Mutating a minibinder against a VapC family toxin

The target was a type II toxin-antitoxin system VapC family toxin from a Chloroflexia bacterium: MIFLDANLFLRFLVPPESPELQRFAVQARSLWRGIRERTVRATTSEVVLHEVCYVLHSPRQYGYDVPKIVKAVTSLVMLPGLDFPSGDRDIYLRALDLWSQHPKLGFADSVIAARCERAGHELATFDRHFQDLSFLQLWQPASSGTDGT

The starting binder was a 94-residue minibinder: MSRRERIKAFALDYFLFTMSIFTDFSEEELEEVFEDIADSDPEEAREEAQEFAESAGDSSDADVISRFLDFFLALLSPDSEDGDYLLEAFGEAA

This is the structural model for those sequences.
């Protein structure tokens, strides 16, 4: 089983601009074709997927918009040779869908929301972006010095 | 299959995937564009690729599309080292 780092995604999703990057793009294409055809078994993690989404989105890097990133990453995550621990593929697909509906979240916060949805967790956060997600139960801090009798 | 035909088959999958991200063309339309570009002589192929890039995406995407097309044209070149490497990477060298 092969673990993919972020560059295996980026060399596939970003036009190569130098001879070195062109060679990496060819190698990445070969690996991704093997994953699609199930001659290669691979995995990755949400840390890697977060880096991919962040780098593609960042205006200082590649500046792709959210719909393009979601379309591209969803297509790769769905490939049959890319295996995940039980339930994680569904978490990542749900996270990408949440991010497309709520662009302010980003991929990482969308994964947090998806995991809380799946498990029924109450989410403790100070990030107001989560308030738009009606399915979440948000933890409420106890008031200090307030007479709530 | 000849070297060129094998490289063309591998490049088609790359082209369809990448162009589906940046354009609204159907897979059938993209296959036709690819065949026209891949079967043209190098000068005609470059002109067709430029026309496609300018027509297929909005202005913010045209530059990215053009840069992918430059890579595809280089890959399809008769003397491409990257094309030879692609065939070896897929186990086409015996």

The site combined a hydrophobic patch (target F12, L13, V14, P15, P16, V26 and L76) with charged neighbors, including R29, R33, R36 and K68. The binder met it with helices 1, 4 and 5. Every structure and binding outcome here was predicted, with no experimental measurement behind it. Each round mutated the parent, meaning the best design so far.

1. The binder bearing F71Y, in helix 4, was predicted to underperform the parent. F71 had packed against target P16, Q22, A25 and V26, whereas tyrosine kept only P16 and Q22. The added hydroxyl found no hydrogen bond and probably suited this partly nonpolar surface poorly. F71 stayed.

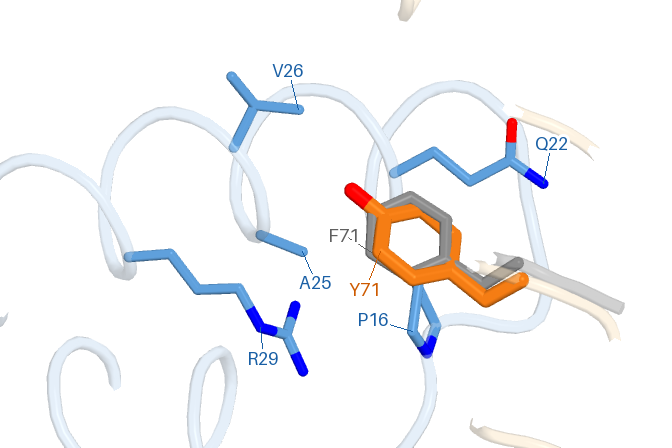
F71Y near target P16, Q22, A25 and V26, with the old side chain gray, the new one orange and target residues blue. Dashes in these pictures mark polar contacts in a single prediction; some don't hold up in repeat predictions, and the text doesn't count them.

2. F17L, in helix 1, disfavored binding in the prediction. The phenylalanine had spanned target F12, L13, S75 and L76, but leucine reached only F12. Hydrophobicity alone was apparently insufficient where a broad ring had bridged two target helices, and F17 was retained.

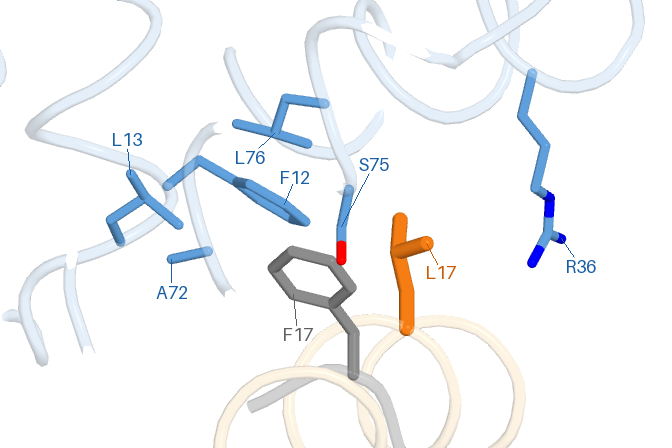
F17L beside target F12, L13, S75 and L76.

3. F22Q, in helix 1, was predicted to be affinity-neutral. Packing on target Y64 and K68 gave way to packing on target L13 and a hydrogen bond to its backbone. The polar contact may have compensated for the missing ring. With no clear gain, the parent stood.

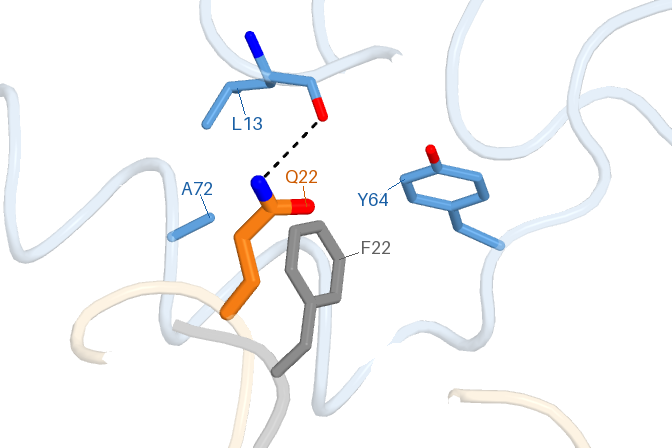
F22Q near target L13, Y64 and A72, with the old binder laid onto the new pose.

4. Placing D61R in helix 4 brought a predicted loss of binding. D61 had formed a salt bridge with target K68; arginine merely packed against that lysine, and the pose shifted. Exchanging attraction for like charges was the likely cost, so D61 stayed.

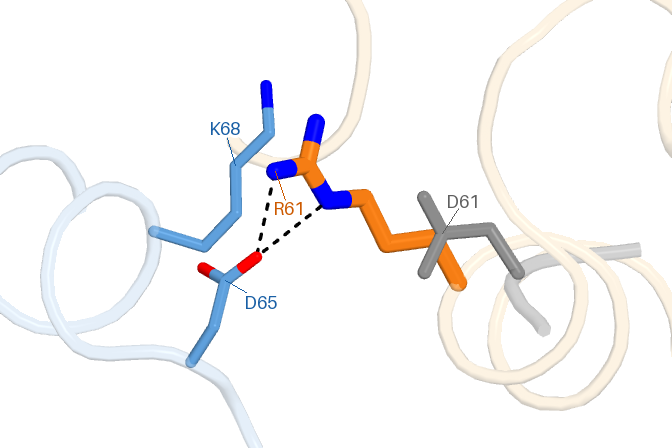
D61R with target D65 and K68.

5. The binder with D82Y, in helix 5, performed like the parent in the model. The aspartate had only grazed target Q22, R23 and V26, while tyrosine packed on Q22 and hydrogen-bonded to it. Meanwhile binder F17 traded target S75 and L76 for W32 and R36, perhaps offsetting the gain. The mutation was not kept.

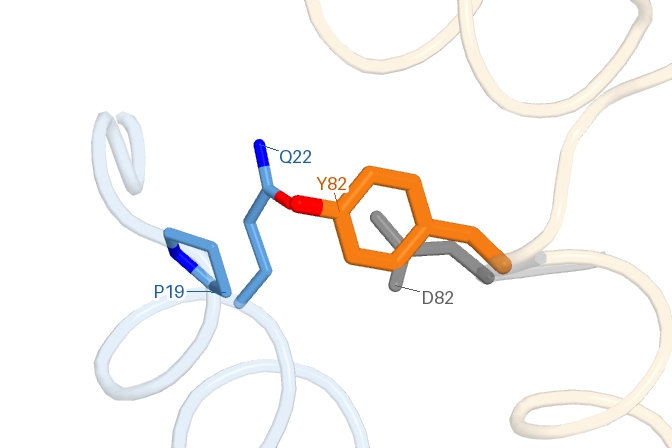
D82Y near target P19 and Q22, with the old binder laid onto the new pose.

6. Together, T18K, F71Y and F90A strongly disfavored predicted binding. The complex could not be placed reliably, leaving no new contacts to interpret. F71Y had already hurt alone; lysine added positive charge where T18 had brushed target F12 and R29, and alanine removed a ring from target S30 and R33. Any of these could have contributed, and all were dropped.

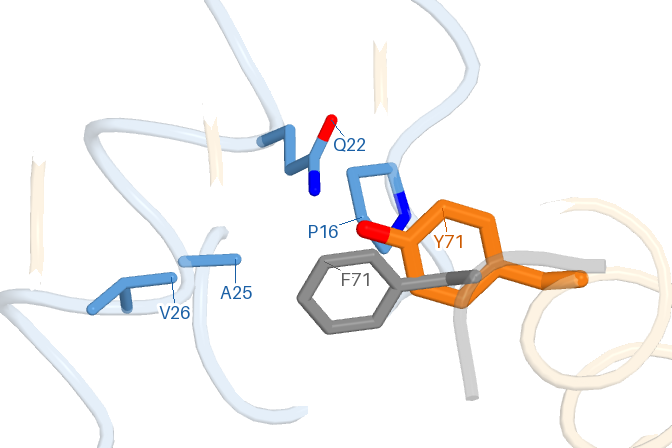
F71Y with target P16, Q22, A25 and V26.

7. F90R, in helix 5, came out as affinity-neutral in the prediction. F90 had rested on target S30 and R33, and arginine still packed on R33 despite their like charges. This suggested that the position needed no ring and tolerated charge. The parent was unchanged.

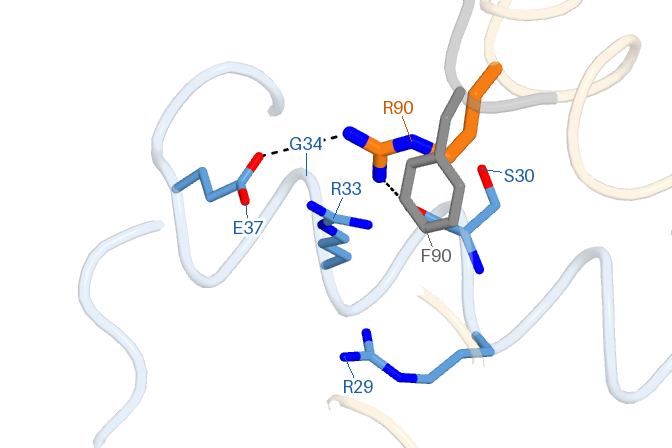
F90R near target S30, R33 and E37.

8. When the binder took on T18L, in helix 1, the predicted result was improved binding. Threonine had lightly touched target F12 and R29, and leucine only grazed F12, so direct contacts did not explain the gain. Leucine favors helices more than threonine does and may have steadied this one. Elsewhere, binder F10 moved from target R33 to R29, and binder D82 packed on target R23. This design became the parent.

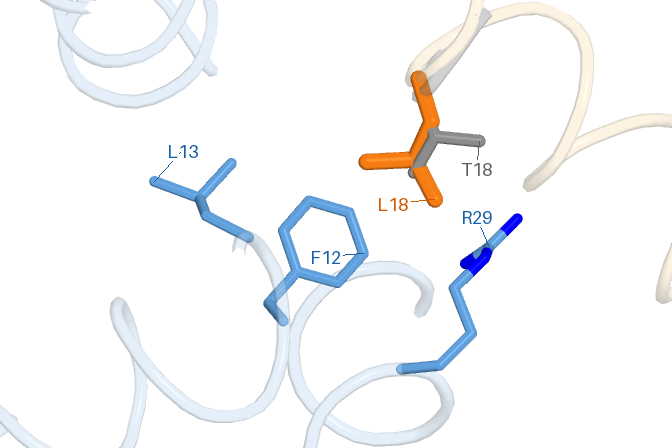
T18L near target F12, L13 and R29.

9. The binder bearing F68W, A89V and F90D was predicted to outperform the parent. In helix 4, tryptophan extended the old packing on target V14 and P15 to F12, L13 and P16. In helix 5, V89 skimmed target S30 as alanine had, and D90 replaced packing on target R33 with a salt bridge. Both the larger ring and the complementary charge were plausible contributors, but this round could not separate them. All three mutations were carried forward.

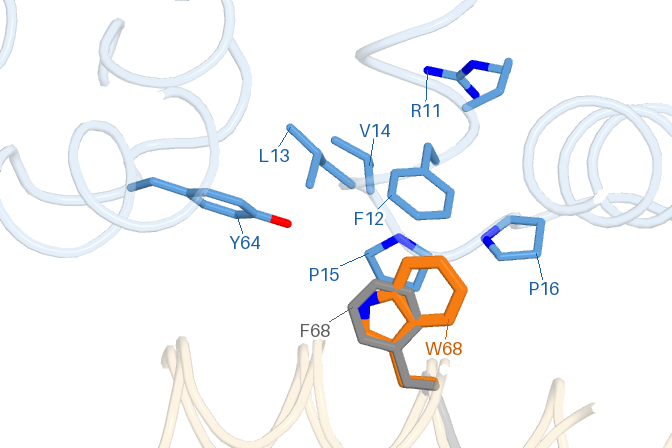
F68W against target F12, L13, V14, P15 and P16.

10. D82E had a neutral influence on modelled binding. D82 had by now packed on target R23 and formed a salt bridge with it, whereas the longer glutamate only brushed target Q22. That bridge therefore seemed dispensable, although new packing of binder V89 on target V26 may have compensated. D82 stayed.

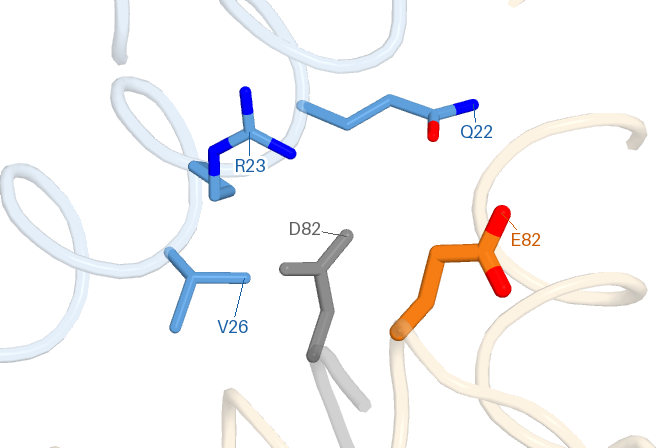
D82E near target Q22, R23 and V26.

11. The combination of W68H, F71L and V89D was predicted to be strongly affinity-reducing. Histidine hydrogen-bonded to target R29 and the L13 backbone but, of tryptophan's packing partners, kept only P15. L71 lost target A25 and V26 while reaching R29, and D89 still just grazed target S30. The new hydrogen bonds probably could not repay the lost nonpolar coverage, though no single mutation could be blamed. The set was discarded.

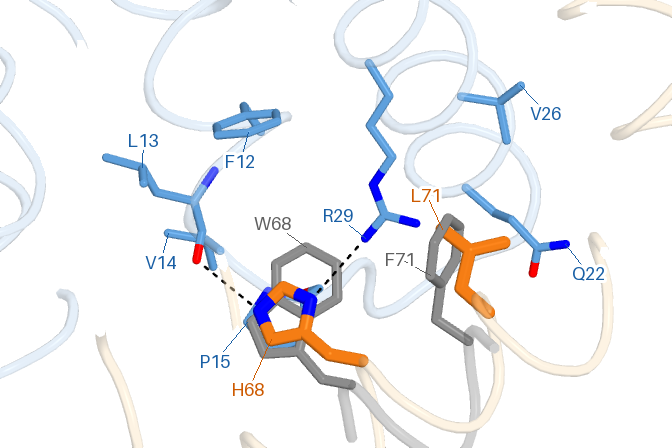
W68H and F71L near target F12, L13, P15, V26 and R29.

12. Introducing L86I in helix 5 gave a predicted improvement in binding. Both isomers packed on target V26, so the position's own contacts did not account for it. Binder F10 also gained packing on V26, and binder D13 regained a salt bridge with target R29, suggesting that the different branching let helix 1 settle more closely. This became the parent.

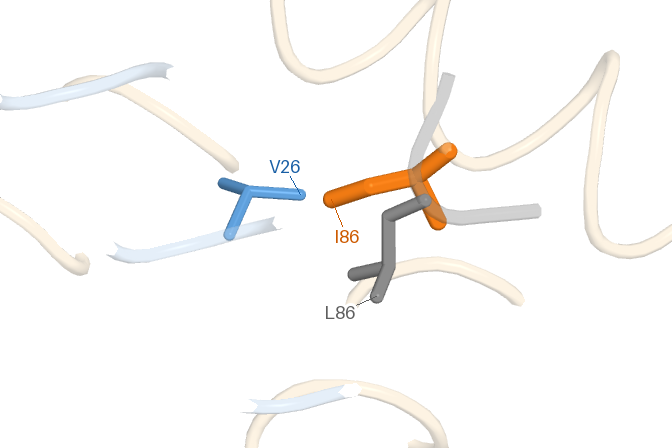
L86I beside target V26.

13. The binder carrying E81D, in helix 5, underperformed the parent in the prediction. Glutamate had only just reached target R23, and aspartate made no lasting contact. Neighboring binder D82 also stopped packing on R23, but a similar loss had been tolerated in round 10. The contacts thus explained little; aspartate's weaker helix preference may have mattered. E81 was retained.

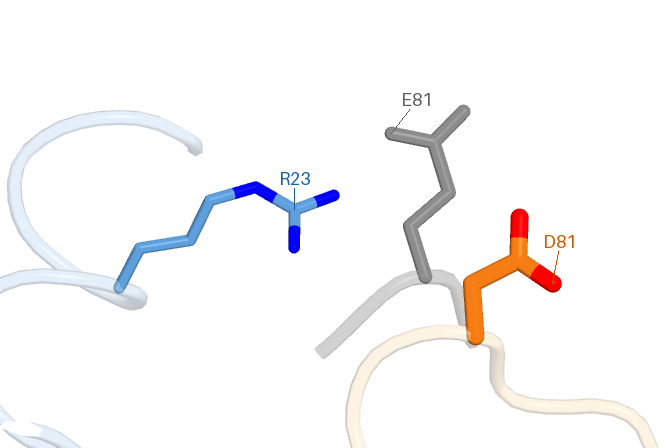
E81D near target R23.

14. F10D, D13E and E81Y together were predicted to disfavor binding strongly. In helix 1, D10 formed salt bridges with target R29 and R33 but gave up F10's packing on V26 and R29 and its backbone hydrogen bond with R29. D13 had paired with target R29, R33 and R36, while E13 kept only R36. Y81 had no stable target partner. Extra negative charge seemed a poor substitute for the original fit, although the effects could not be disentangled. None was kept.

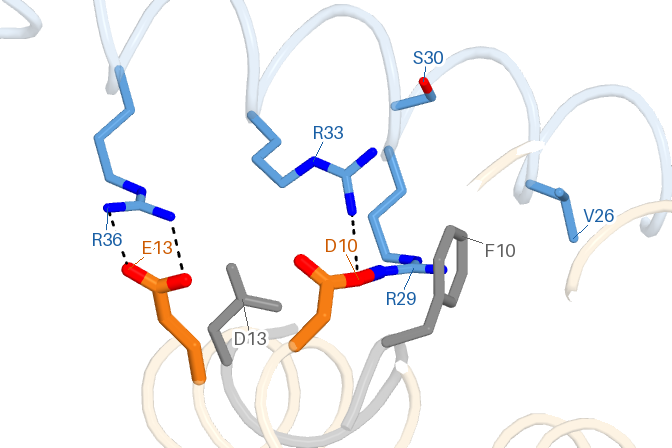
F10D and D13E near target V26, R29, R33 and R36.

15. W68F, D82E and A94R were jointly affinity-reducing in the model. The smaller ring at 68 lost target F12, while E82 kept the salt bridge to target R23 and added packing on Q22. The binder's last residue, previously without a steady contact, now put positive charge near target R33. Since D82E alone had been neutral in an earlier parent, lost packing or repulsion seemed the likelier cause. The parent stood.

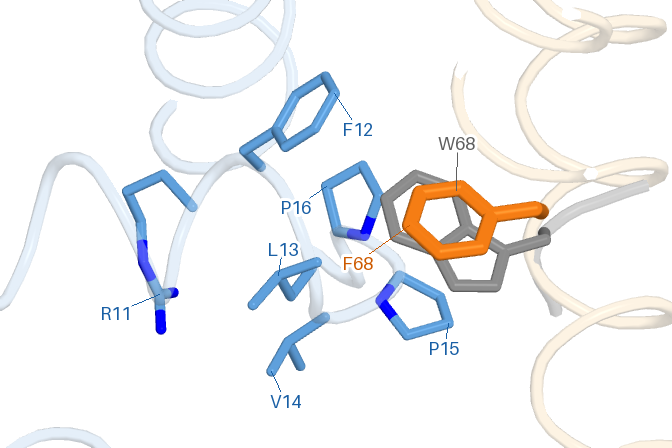
W68F against target F12, L13, V14, P15 and P16.

16. With F10V, Y14A and D82E, the predicted result was a large loss of binding. V10 lost target V26 and the backbone hydrogen bond with R29. A14 lost the tyrosine's packing on target F12 and its hydrogen bond to that residue's backbone. Both still touched R29, and E82 moved from target R23 to Q22. Shrinking two helix 1 aromatics probably hollowed out the interface, though neither was tested alone. The set was dropped.

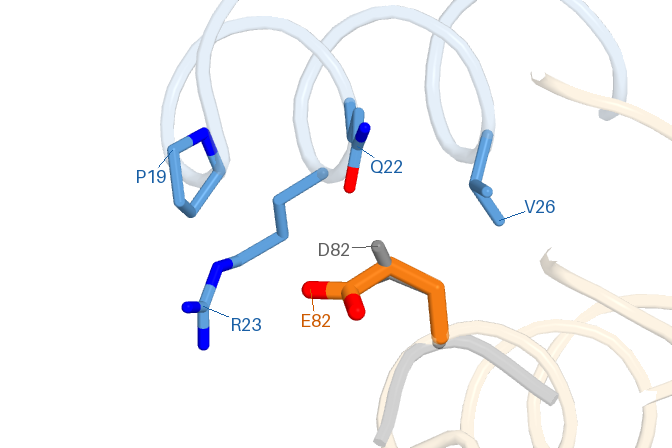
D82E near target Q22, R23 and V26.

17. The binder bearing R67Q, in helix 4, was predicted to perform like the parent. Glutamine preserved the packing on target P15 but lost the salt bridge with target E17, which apparently contributed little. R67 stayed.

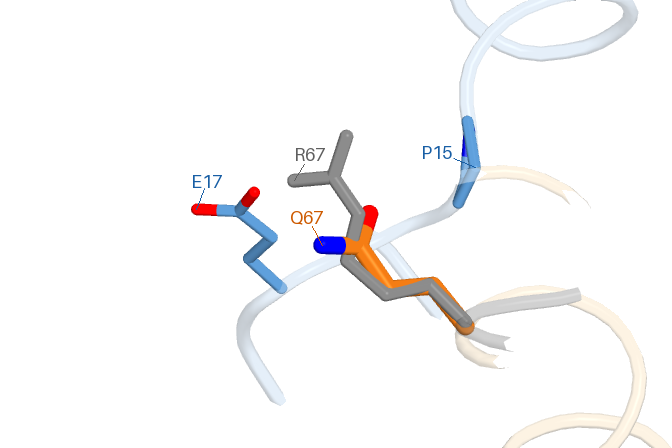
R67Q beside target P15 and E17.

The best design was the one from round 12, carrying T18L, F68W, L86I, A89V and F90D. Its interface was modelled confidently, and its predicted binding was far better than at the start.

Final sequence: MSRRERIKAFALDYFLFLMSIFTDFSEEELEEVFEDIADSDPEEAREEAQEFAESAGDSSDADVISRWLDFFLALLSPDSEDGDYILEVDGEAA

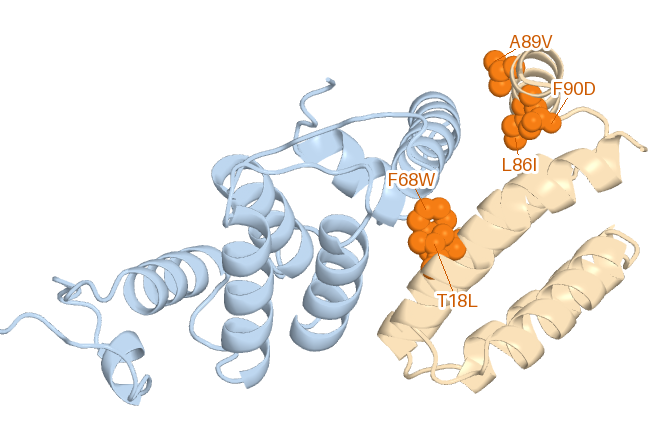
The whole final complex, with the target pale blue, the binder pale orange and side chains that differ from the start as orange spheres.

Overall, the predictions favored broad aromatic packing on the target's hydrophobic patch. Single mutations supported binder F17 against target F12, L13, S75 and L76, and binder F71 against target P16, Q22, A25 and V26. Combined mutations pointed, less directly, to binder W68 over target residues 12 to 16, and to binder F10 and Y14 around target R29. Leucine at binder position 18 and isoleucine at 86 were also favored, perhaps through indirect effects.

Among charged binder residues, the predictions favored D61 opposite target K68 and glutamate over aspartate at 81. Binder D13 paired with target R29, R33 and R36, though it was never changed alone. Binder positions 22, 67, 82 and 90 tolerated the single substitutions tried, so not every ring or salt bridge appeared essential. The predictions argued against shrinking the central aromatics, adding a hydroxyl at binder position 71, placing positive charge opposite target K68, and trading broad packing for extra polar contacts.